Changing a nanobody against desulfoferrodoxin

The target is desulfoferrodoxin from Clostridia: MELKFYVCEHCGNMVEMVKSSGVPMMCCGQKMTEIIPGTVDAAREKHVPVYEVNGNAVLVRVGAVEHPMQDVHYIEWIALQTRQGVQRKALKPGEKPEASFALCEGDEVVAAYAYCNLHGLWKA

The starting nanobody, numbered sequentially like the target: QVQLVESGGGLVQAGGSLRLSCAASGFILSAFTMAWYRQAPGKEREWVAAINKSGSSTKYADSVKGRFTISRDNAKNTVYLQMNSLKPEDTAVYYCYVFLYGAYWGQGTQVTVSA

In silico complex, binder last:
């Protein structure tokens, strides 16, 4: 199942839908809008996350070509979806565009997500 | 509804200056990083400048560093691009840009720099 992220286009609040009832989420008097991965025309090689699994360790990098990590243009967070759950790590300007995760016994990676403050959400 | 409206373009001689404005409405400008892009005839759209939410940090493409200045007035919901020492190579349509839940572009304003 794909992770779903919503944003208030008025104020910028961002949420992940942990459980959906089918009722729209509201913020600033209007419906929050889903952010669809891969819809912005930008360099895919710098935005689509890549990951490698070594035992129970997962390293996610963004992307095959390193994305900038500048105050005005950076990867804000990386999320890892596994069969057993979701992990998310926030990044700051100046850090490398990567994150390490641990898998529990019997778990496996389903997808990796990365969010760029200028170019939106990307999935691998 | 979200709108970005650029203005201030025109014809100017090389060495001259122009100030572009981007009037934003329908969202809280101070919650978002803003950018300018440009597209010259027959070329791909290219990034020009960006400014963080507060205006405390800016970044420029190498081709415009030292000549262009991006700024914002969050109280007026407006972003600016001051363009000095203009060159014929700066001739392009200039676009204001923000990412909300998708890419939002203004309609663009034409800048033409004559030799």
């Amino acid at each position: 199942m794909e992770l779903k992220f919503y944003v208030c286009e008025h104020c910028g609040n961002m949420v992940e839908m942990v459980k959906s009832s089918g009722v729209p989420m509201m913020c600033c008097g209007q419906k929050m809008t889903e952010i669809i991965p891969g819809t912005v025309d930008a360099a895919r090689e710098k935005h689509v996350p890549v990951y490698e699994v070594n035992g129970n360790a997962v390293l996610v990098r963004v992307g095959a070509v390193e994305h900038p990590m500048q105050d005005v243009h950076y990867i804000e967070w990386i999320a890892l979806q596994t069969r057993q759950g979701v992990q998310r790590k926030a990044l700051k300007p100046g850090e490398k565009p990567e994150a390490s995760f641990a898998l529990c016994e019997g778990d496996e990676v389903v997808a990796a997500y990365a969010y760029c403050n200028l170019h939106g959400l990307w999935k691998a | 509804q979200v709108q970005l409206v650029e203005s201030g373009g025109g014809l100017v001689q090389a060495g001259g200056s122009l100030r572009l404005s981007c009037a934003a409405s329908g969202f809280i400008l101070s919650a978002f990083t803003m950018a300018w892009y440009r597209q010259a005839p027959g070329k791909e759209r290219e990034w020009v400048a960006a400014i963080n939410k507060s205006g405390s940090s800016t970044k420029y493409a190498d081709s415009v560093k030292g000549r262009f200045t991006i700024s914002r007035d969050n109280a007026k919901n407006t972003v600016y691009l001051q363009m000095n020492s203009l060159k014929p190579e700066d001739t392009a349509v200039y676009y204001c840009y923000v990412f909300l839940y998708g890419a939002y572009w203004g309609q663009g304003t034409q800048v033409t720099v004559s030799a």

All structures and outcomes here are computed predictions, not measurements.

1. Binder Ala31 (CDR1) grazes target Cys11, and Asn52 (CDR2) grazes target Asp71 and Val72. Does changing Ala31 to Lys and Asn52 to Thr strengthen or weaken the complex? Prediction: Strengthens it. Both now pack against those residues, and binder Ser57 hydrogen-bonds to Asp71, suggesting a closer fit. This design becomes the parent sequence.

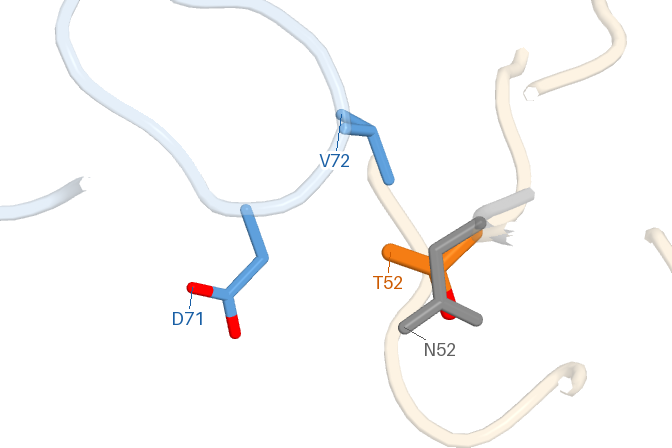
Asn52 to Thr beside target Asp71 and Val72, with the old side chain gray, the new orange and target residues blue. Throughout, dashed lines are the polar contacts of just the one model drawn; the description keeps to bonds found in a majority of the models.

2. Phe32 (CDR1) rests on target His10, Cys11 and Gly12; Tyr97 (CDR3) packs against target Leu118 and hydrogen-bonds to its backbone. True or false: Phe32 to Trp with Tyr97 to Phe would boost affinity. Prediction: False; affinity falls sharply. No reliable pose emerges, so the lost hydroxyl and added bulk are only suspects.

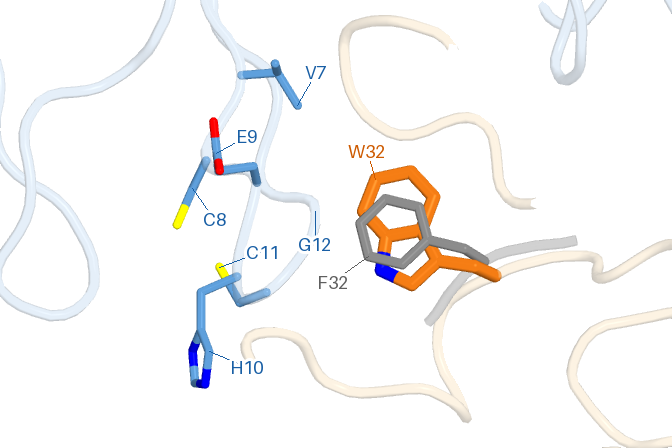
Phe32 to Trp near target His10, Cys11 and Gly12.

3. Lys31 contacts target Cys11, while binder Thr33 (CDR1) touches target Val72 and Leu118 and hydrogen-bonds to Asn117. With Lys31 to Ala and Thr33 to Asn, is binding tightened or loosened? Prediction: Greatly loosened, with no dependable pose. The starting design accommodates Ala31, so losing threonine's compact, branched shape may matter more.

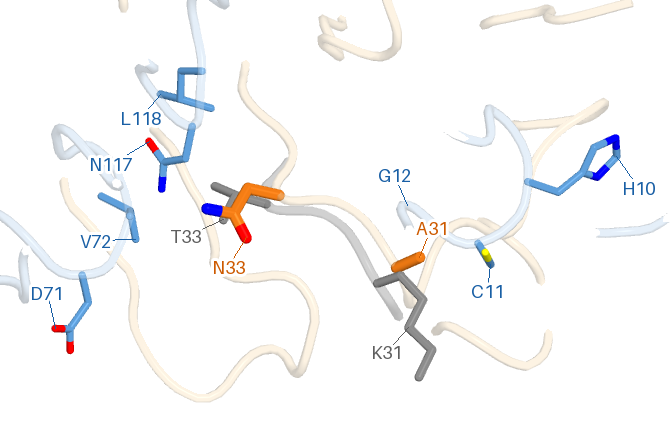
Lys31 to Ala and Thr33 to Asn near target Cys11, Val72, Asn117 and Leu118.

4. Gly26 (CDR1) brushes target His10, and Leu100 (CDR3) lies against target Glu9. Would you expect Gly26 to Thr with Leu100 to Lys to destabilise the complex? Prediction: Yes, severely. Lys100 hydrogen-bonds to Glu9's backbone, but Thr26 finds no stable partner, and binder Phe27 and Ile28 lose His10, including Ile28's backbone hydrogen bond. CDR1 probably shifts.

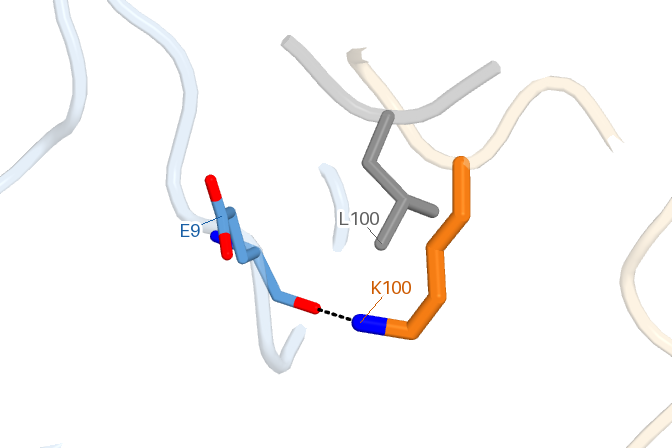
Leu100 to Lys beside target Glu9.

5. In CDR2, Ala50 touches target Val72, and Lys59 touches target Gln70 and Val72. Does Ala50 to Gly with Lys59 to Leu strengthen or weaken the complex? Prediction: Does neither. Leu59 keeps both contacts, suggesting that charge is dispensable here, while Gly50 and binder Thr33 largely lose Val72. The parent sequence stays.

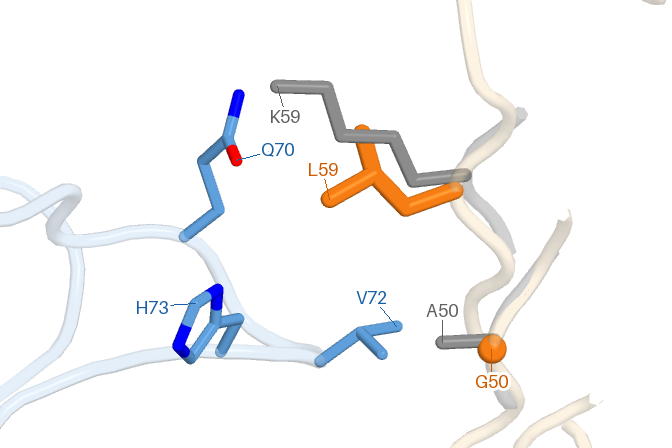
Ala50 to Gly and Lys59 to Leu near target Gln70 and Val72.

6. Phe32 covers target His10 through Gly12, and Tyr101 (CDR3) leans on target Glu9 and Thr33. True or false: Phe32 to Tyr with Tyr101 to Asp would boost affinity. Prediction: False; affinity stays level. Tyr32 hydrogen-bonds to the backbone of target Cys8, Glu9 and Gly12, and Asp101 to target Thr33. Repulsion between Asp101 and Glu9 may offset these gains.

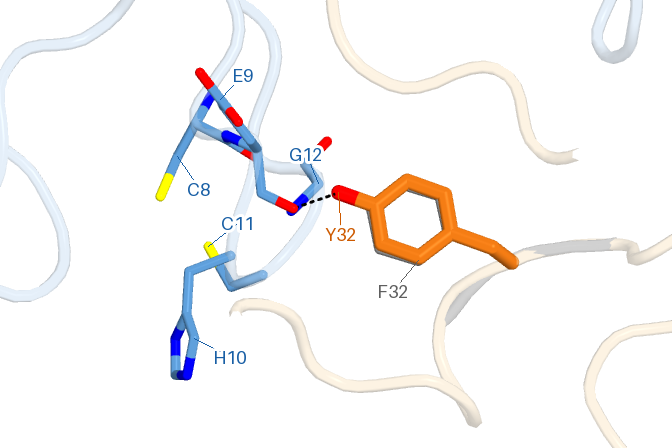
Phe32 to Tyr near target Cys8, Glu9 and Gly12.

7. Gly26 skims target His10, and Tyr97 holds target Leu118 by packing and a hydrogen bond. With Gly26 to Asn and Tyr97 to Met, is binding tightened or loosened? Prediction: Loosened, by the look of it. Asn26 makes only glancing contacts, Met97 has no lasting partner, and framework Tyr37 loses its hydrogen bond to target His119. Methionine probably cannot replace tyrosine's ring and hydroxyl.

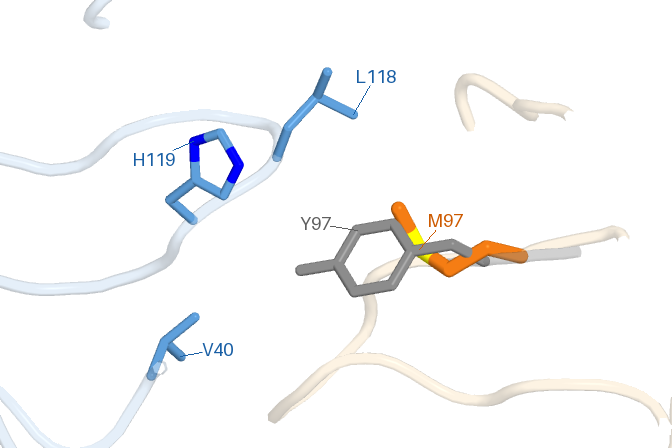
Tyr97 to Met near target Leu118 and His119.

8. Binder Thr33 meets target Val72, Asn117 and Leu118; Phe99 (CDR3) nestles against target Val40, Tyr115 and Leu118 through Gly120. Would you expect Thr33 to Trp with Phe99 to Ser to destabilise the complex? Prediction: Yes, badly. Trp33 reaches target Tyr74 and Glu76 and hydrogen-bonds to Asp71's backbone, but Ser99 holds only Leu118. Vacating that largely hydrophobic patch likely outweighs the gains.

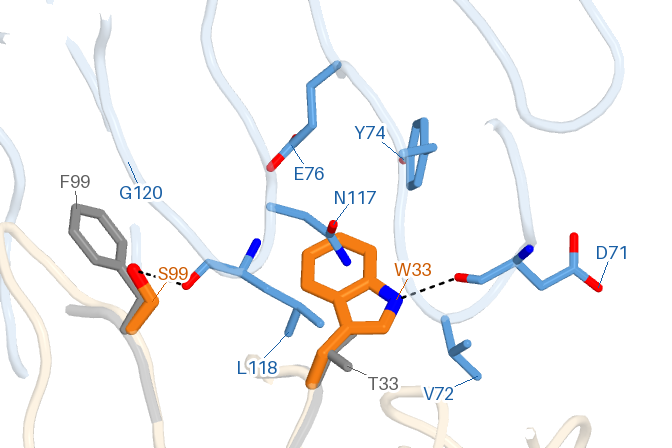
Thr33 to Trp and Phe99 to Ser near target Asp71, Val72, Tyr74, Glu76 and Leu118.

9. Phe32 sits on target His10 through Gly12, and Tyr101 on target Glu9 and Thr33. Does Phe32 to Arg with Tyr101 to Ser strengthen or weaken the complex? Prediction: Strengthens it greatly. Arg32 only grazes Gly12, while Ser101 keeps both partners and hydrogen-bonds to Glu9 through backbone and side chain. A small, neutral donor plausibly suits this carboxylate, though neither change is isolated. This becomes the parent sequence.

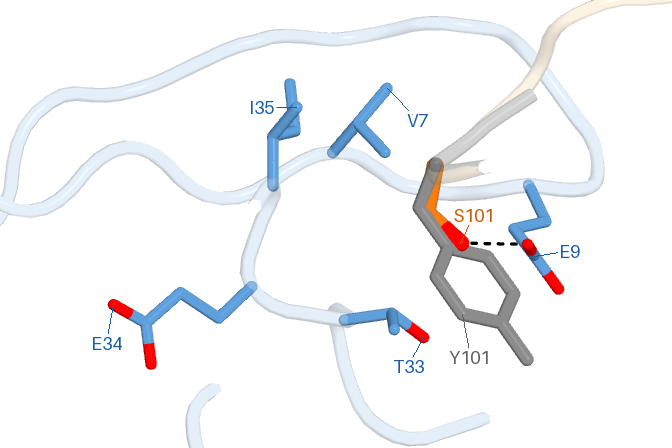
Tyr101 to Ser beside target Glu9 and Thr33.

10. Binder Thr33 now touches target Val72 and Leu118, and Phe99 contacts target Ile35, Val40, Tyr115 and Leu118 through Gly120. True or false: Thr33 to Val with Phe99 to Tyr would boost affinity. Prediction: False; affinity holds about steady. All these contacts but Ile35 persist, probably because both replacements preserve shape. Neither is carried forward.

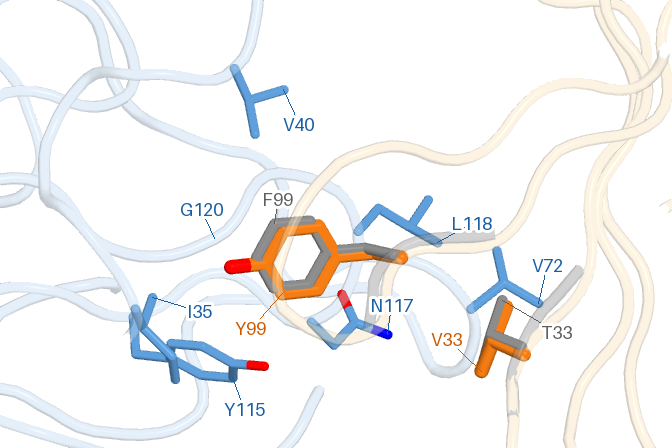
Thr33 to Val and Phe99 to Tyr near target Val40, Val72, Tyr115 and Leu118.

11. Tyr97 hydrogen-bonds to target Leu118, and Ser101 to target Glu9. With Tyr97 to His and Ser101 to Asp, is binding tightened or loosened? Prediction: Much loosened, and no trustworthy pose is found. Asp101 could repel Glu9, but design 6 tolerates it, so histidine's shorter reach may contribute.

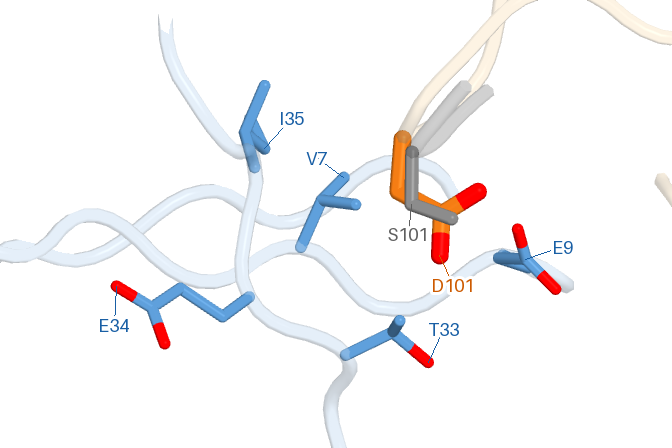
Ser101 to Asp, overlaid on the parent sequence's pose, near target Glu9 and Thr33.

12. Binder Thr33 packs against target Val72 and Leu118, and Leu100 against target Glu9. Would you expect Thr33 to Ser with Leu100 to Asn to destabilise the complex? Prediction: Yes, substantially. Asn100 hydrogen-bonds to Glu9, but Ser33 merely brushes its partners and Ser101 stops packing against Glu9. The new bonds apparently cannot repay the lost nonpolar contact.

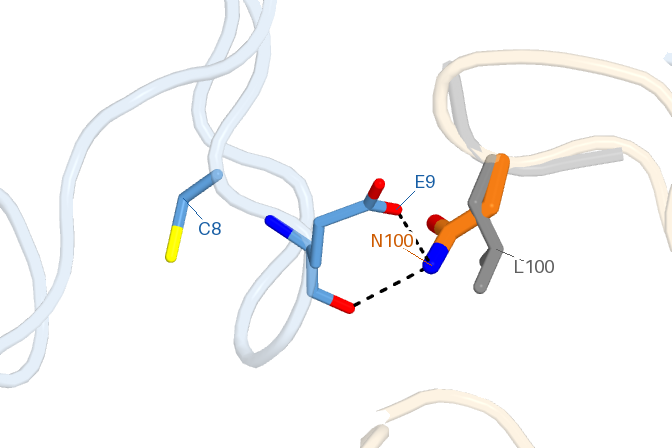
Leu100 to Asn beside target Cys8 and Glu9.

13. Phe99 occupies the patch around target Val40 and Leu118, and Tyr104 (CDR3) touches and hydrogen-bonds to target Glu9. Does Phe99 to Met with Tyr104 to Lys strengthen or weaken the complex? Prediction: Strengthens it. Met99 trades target Ile35 and Tyr115 for Asn117, keeping the rest, and Lys104 forms a salt bridge with Glu9. Flexible hydrophobic packing and charge pairing may both help. This becomes the parent sequence.

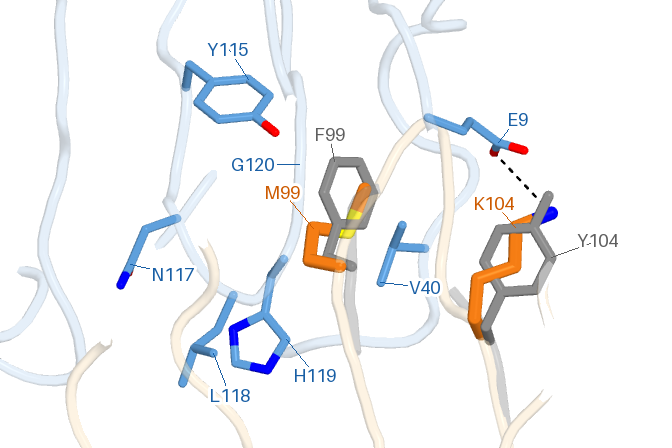
Phe99 to Met and Tyr104 to Lys near target Glu9, Val40, Asn117 and Leu118.

14. Arg32 lightly touches target Gly12 and Tyr115, and Leu100 rests on target Glu9. True or false: Arg32 to Asn with Leu100 to Pro would boost affinity. Prediction: False; affinity drops steeply. With no credible pose, contacts cannot explain this, though proline may distort CDR3.

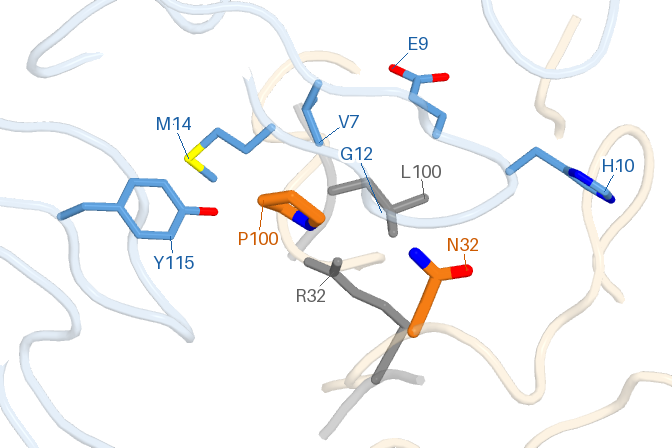
Arg32 to Asn and Leu100 to Pro near target Glu9, Gly12 and Tyr115.

15. Phe27 (CDR1) lies on target His10, and Ser101 hydrogen-bonds to target Glu9. With Phe27 to Tyr and Ser101 to Leu, is binding tightened or loosened? Prediction: Considerably loosened. Leu101 adds packing against target Val7 and Ile35 but lacks serine's hydrogen bonds, Tyr27 scarcely reaches His10, and binder Tyr37 loses target His119. These losses seem to outweigh new hydrogen bonds elsewhere.

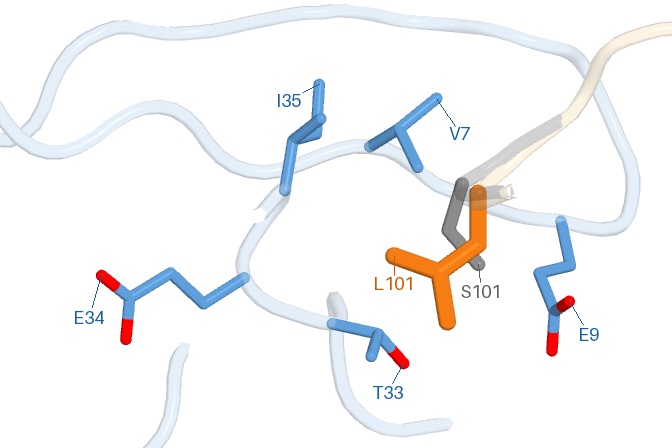
Ser101 to Leu near target Val7, Glu9, Thr33 and Ile35.

16. Gly26 skims target Glu9 and His10, and Tyr97 grips target Leu118. Would you expect Gly26 to Asn with Tyr97 to Val to destabilise the complex? Prediction: Yes, strongly. Asn26 adds little, and Val97 makes no consistent contact, probably being too short to reach Leu118 and lacking a hydroxyl for its backbone.

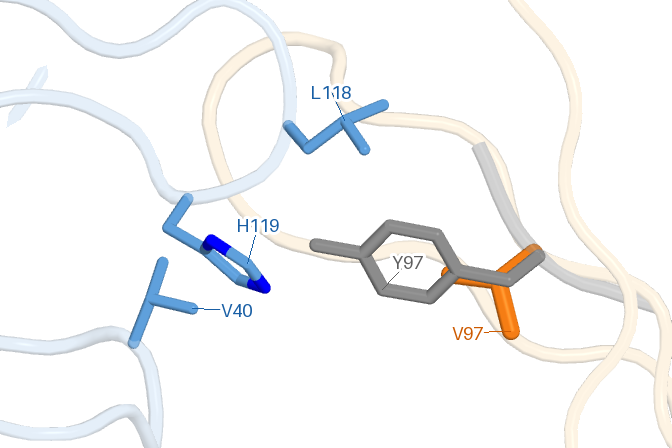
Tyr97 to Val near target Leu118 and His119.

17. In CDR2, Ser57 contacts target Asp71, and Thr58 grazes target Val72. Does Ser57 to Ile with Thr58 to Ser strengthen or weaken the complex? Prediction: Does neither. Ile57 keeps Asp71, while Ser58 loses its faint contact and Lys59 leaves target Gln70. This edge seems tolerant, and the parent sequence stays.

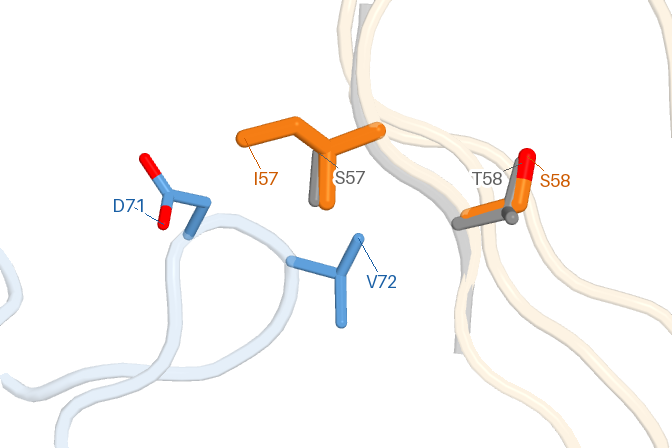
Ser57 to Ile and Thr58 to Ser near target Asp71 and Val72.

The best overall is design 13, predicted to bind far better than the start. It carries Ala31 to Lys, Phe32 to Arg, Asn52 to Thr, Phe99 to Met, Tyr101 to Ser and Tyr104 to Lys.

Its sequence: QVQLVESGGGLVQAGGSLRLSCAASGFILSKRTMAWYRQAPGKEREWVAAITKSGSSTKYADSVKGRFTISRDNAKNTVYLQMNSLKPEDTAVYYCYVMLSGAKWGQGTQVTVSA

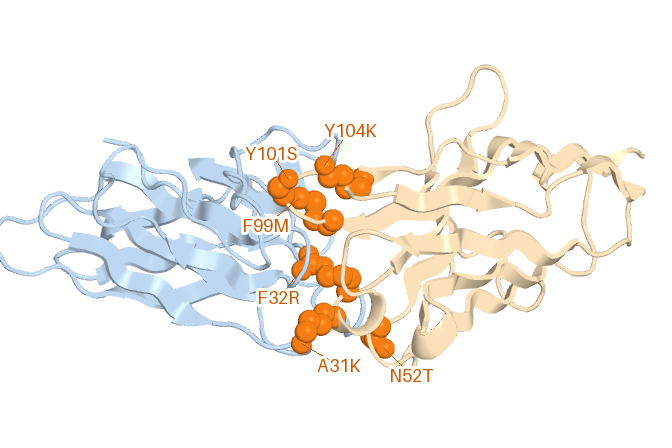
The final complex, target pale blue and binder pale orange, with side chains that differ from the start as orange spheres.

What does this target want from a binder? Changes always come in pairs here, so single positions are judged by inference. Around target Glu9, the predictions favor a small hydrogen-bond donor at binder position 101, a positive charge at 104 and leucine at 100. At target His10, they favor keeping Phe27 and Ile28, with Gly26 beside them.

Around target Leu118 and His119, they favor Tyr97 and Tyr37 for hydrogen bonds and a sizeable hydrophobic side chain at 99: Met, Phe or Tyr. Binder position 33 suits a compact, branched Thr or Val against target Val72 and Leu118. Thr52 packs nearby, and the rest of the CDR2 contact is more forgiving.

The predictions argue against replacing Gly26, Tyr97 or Leu100, shrinking position 99 to serine, or giving up close packing for extra hydrogen bonds.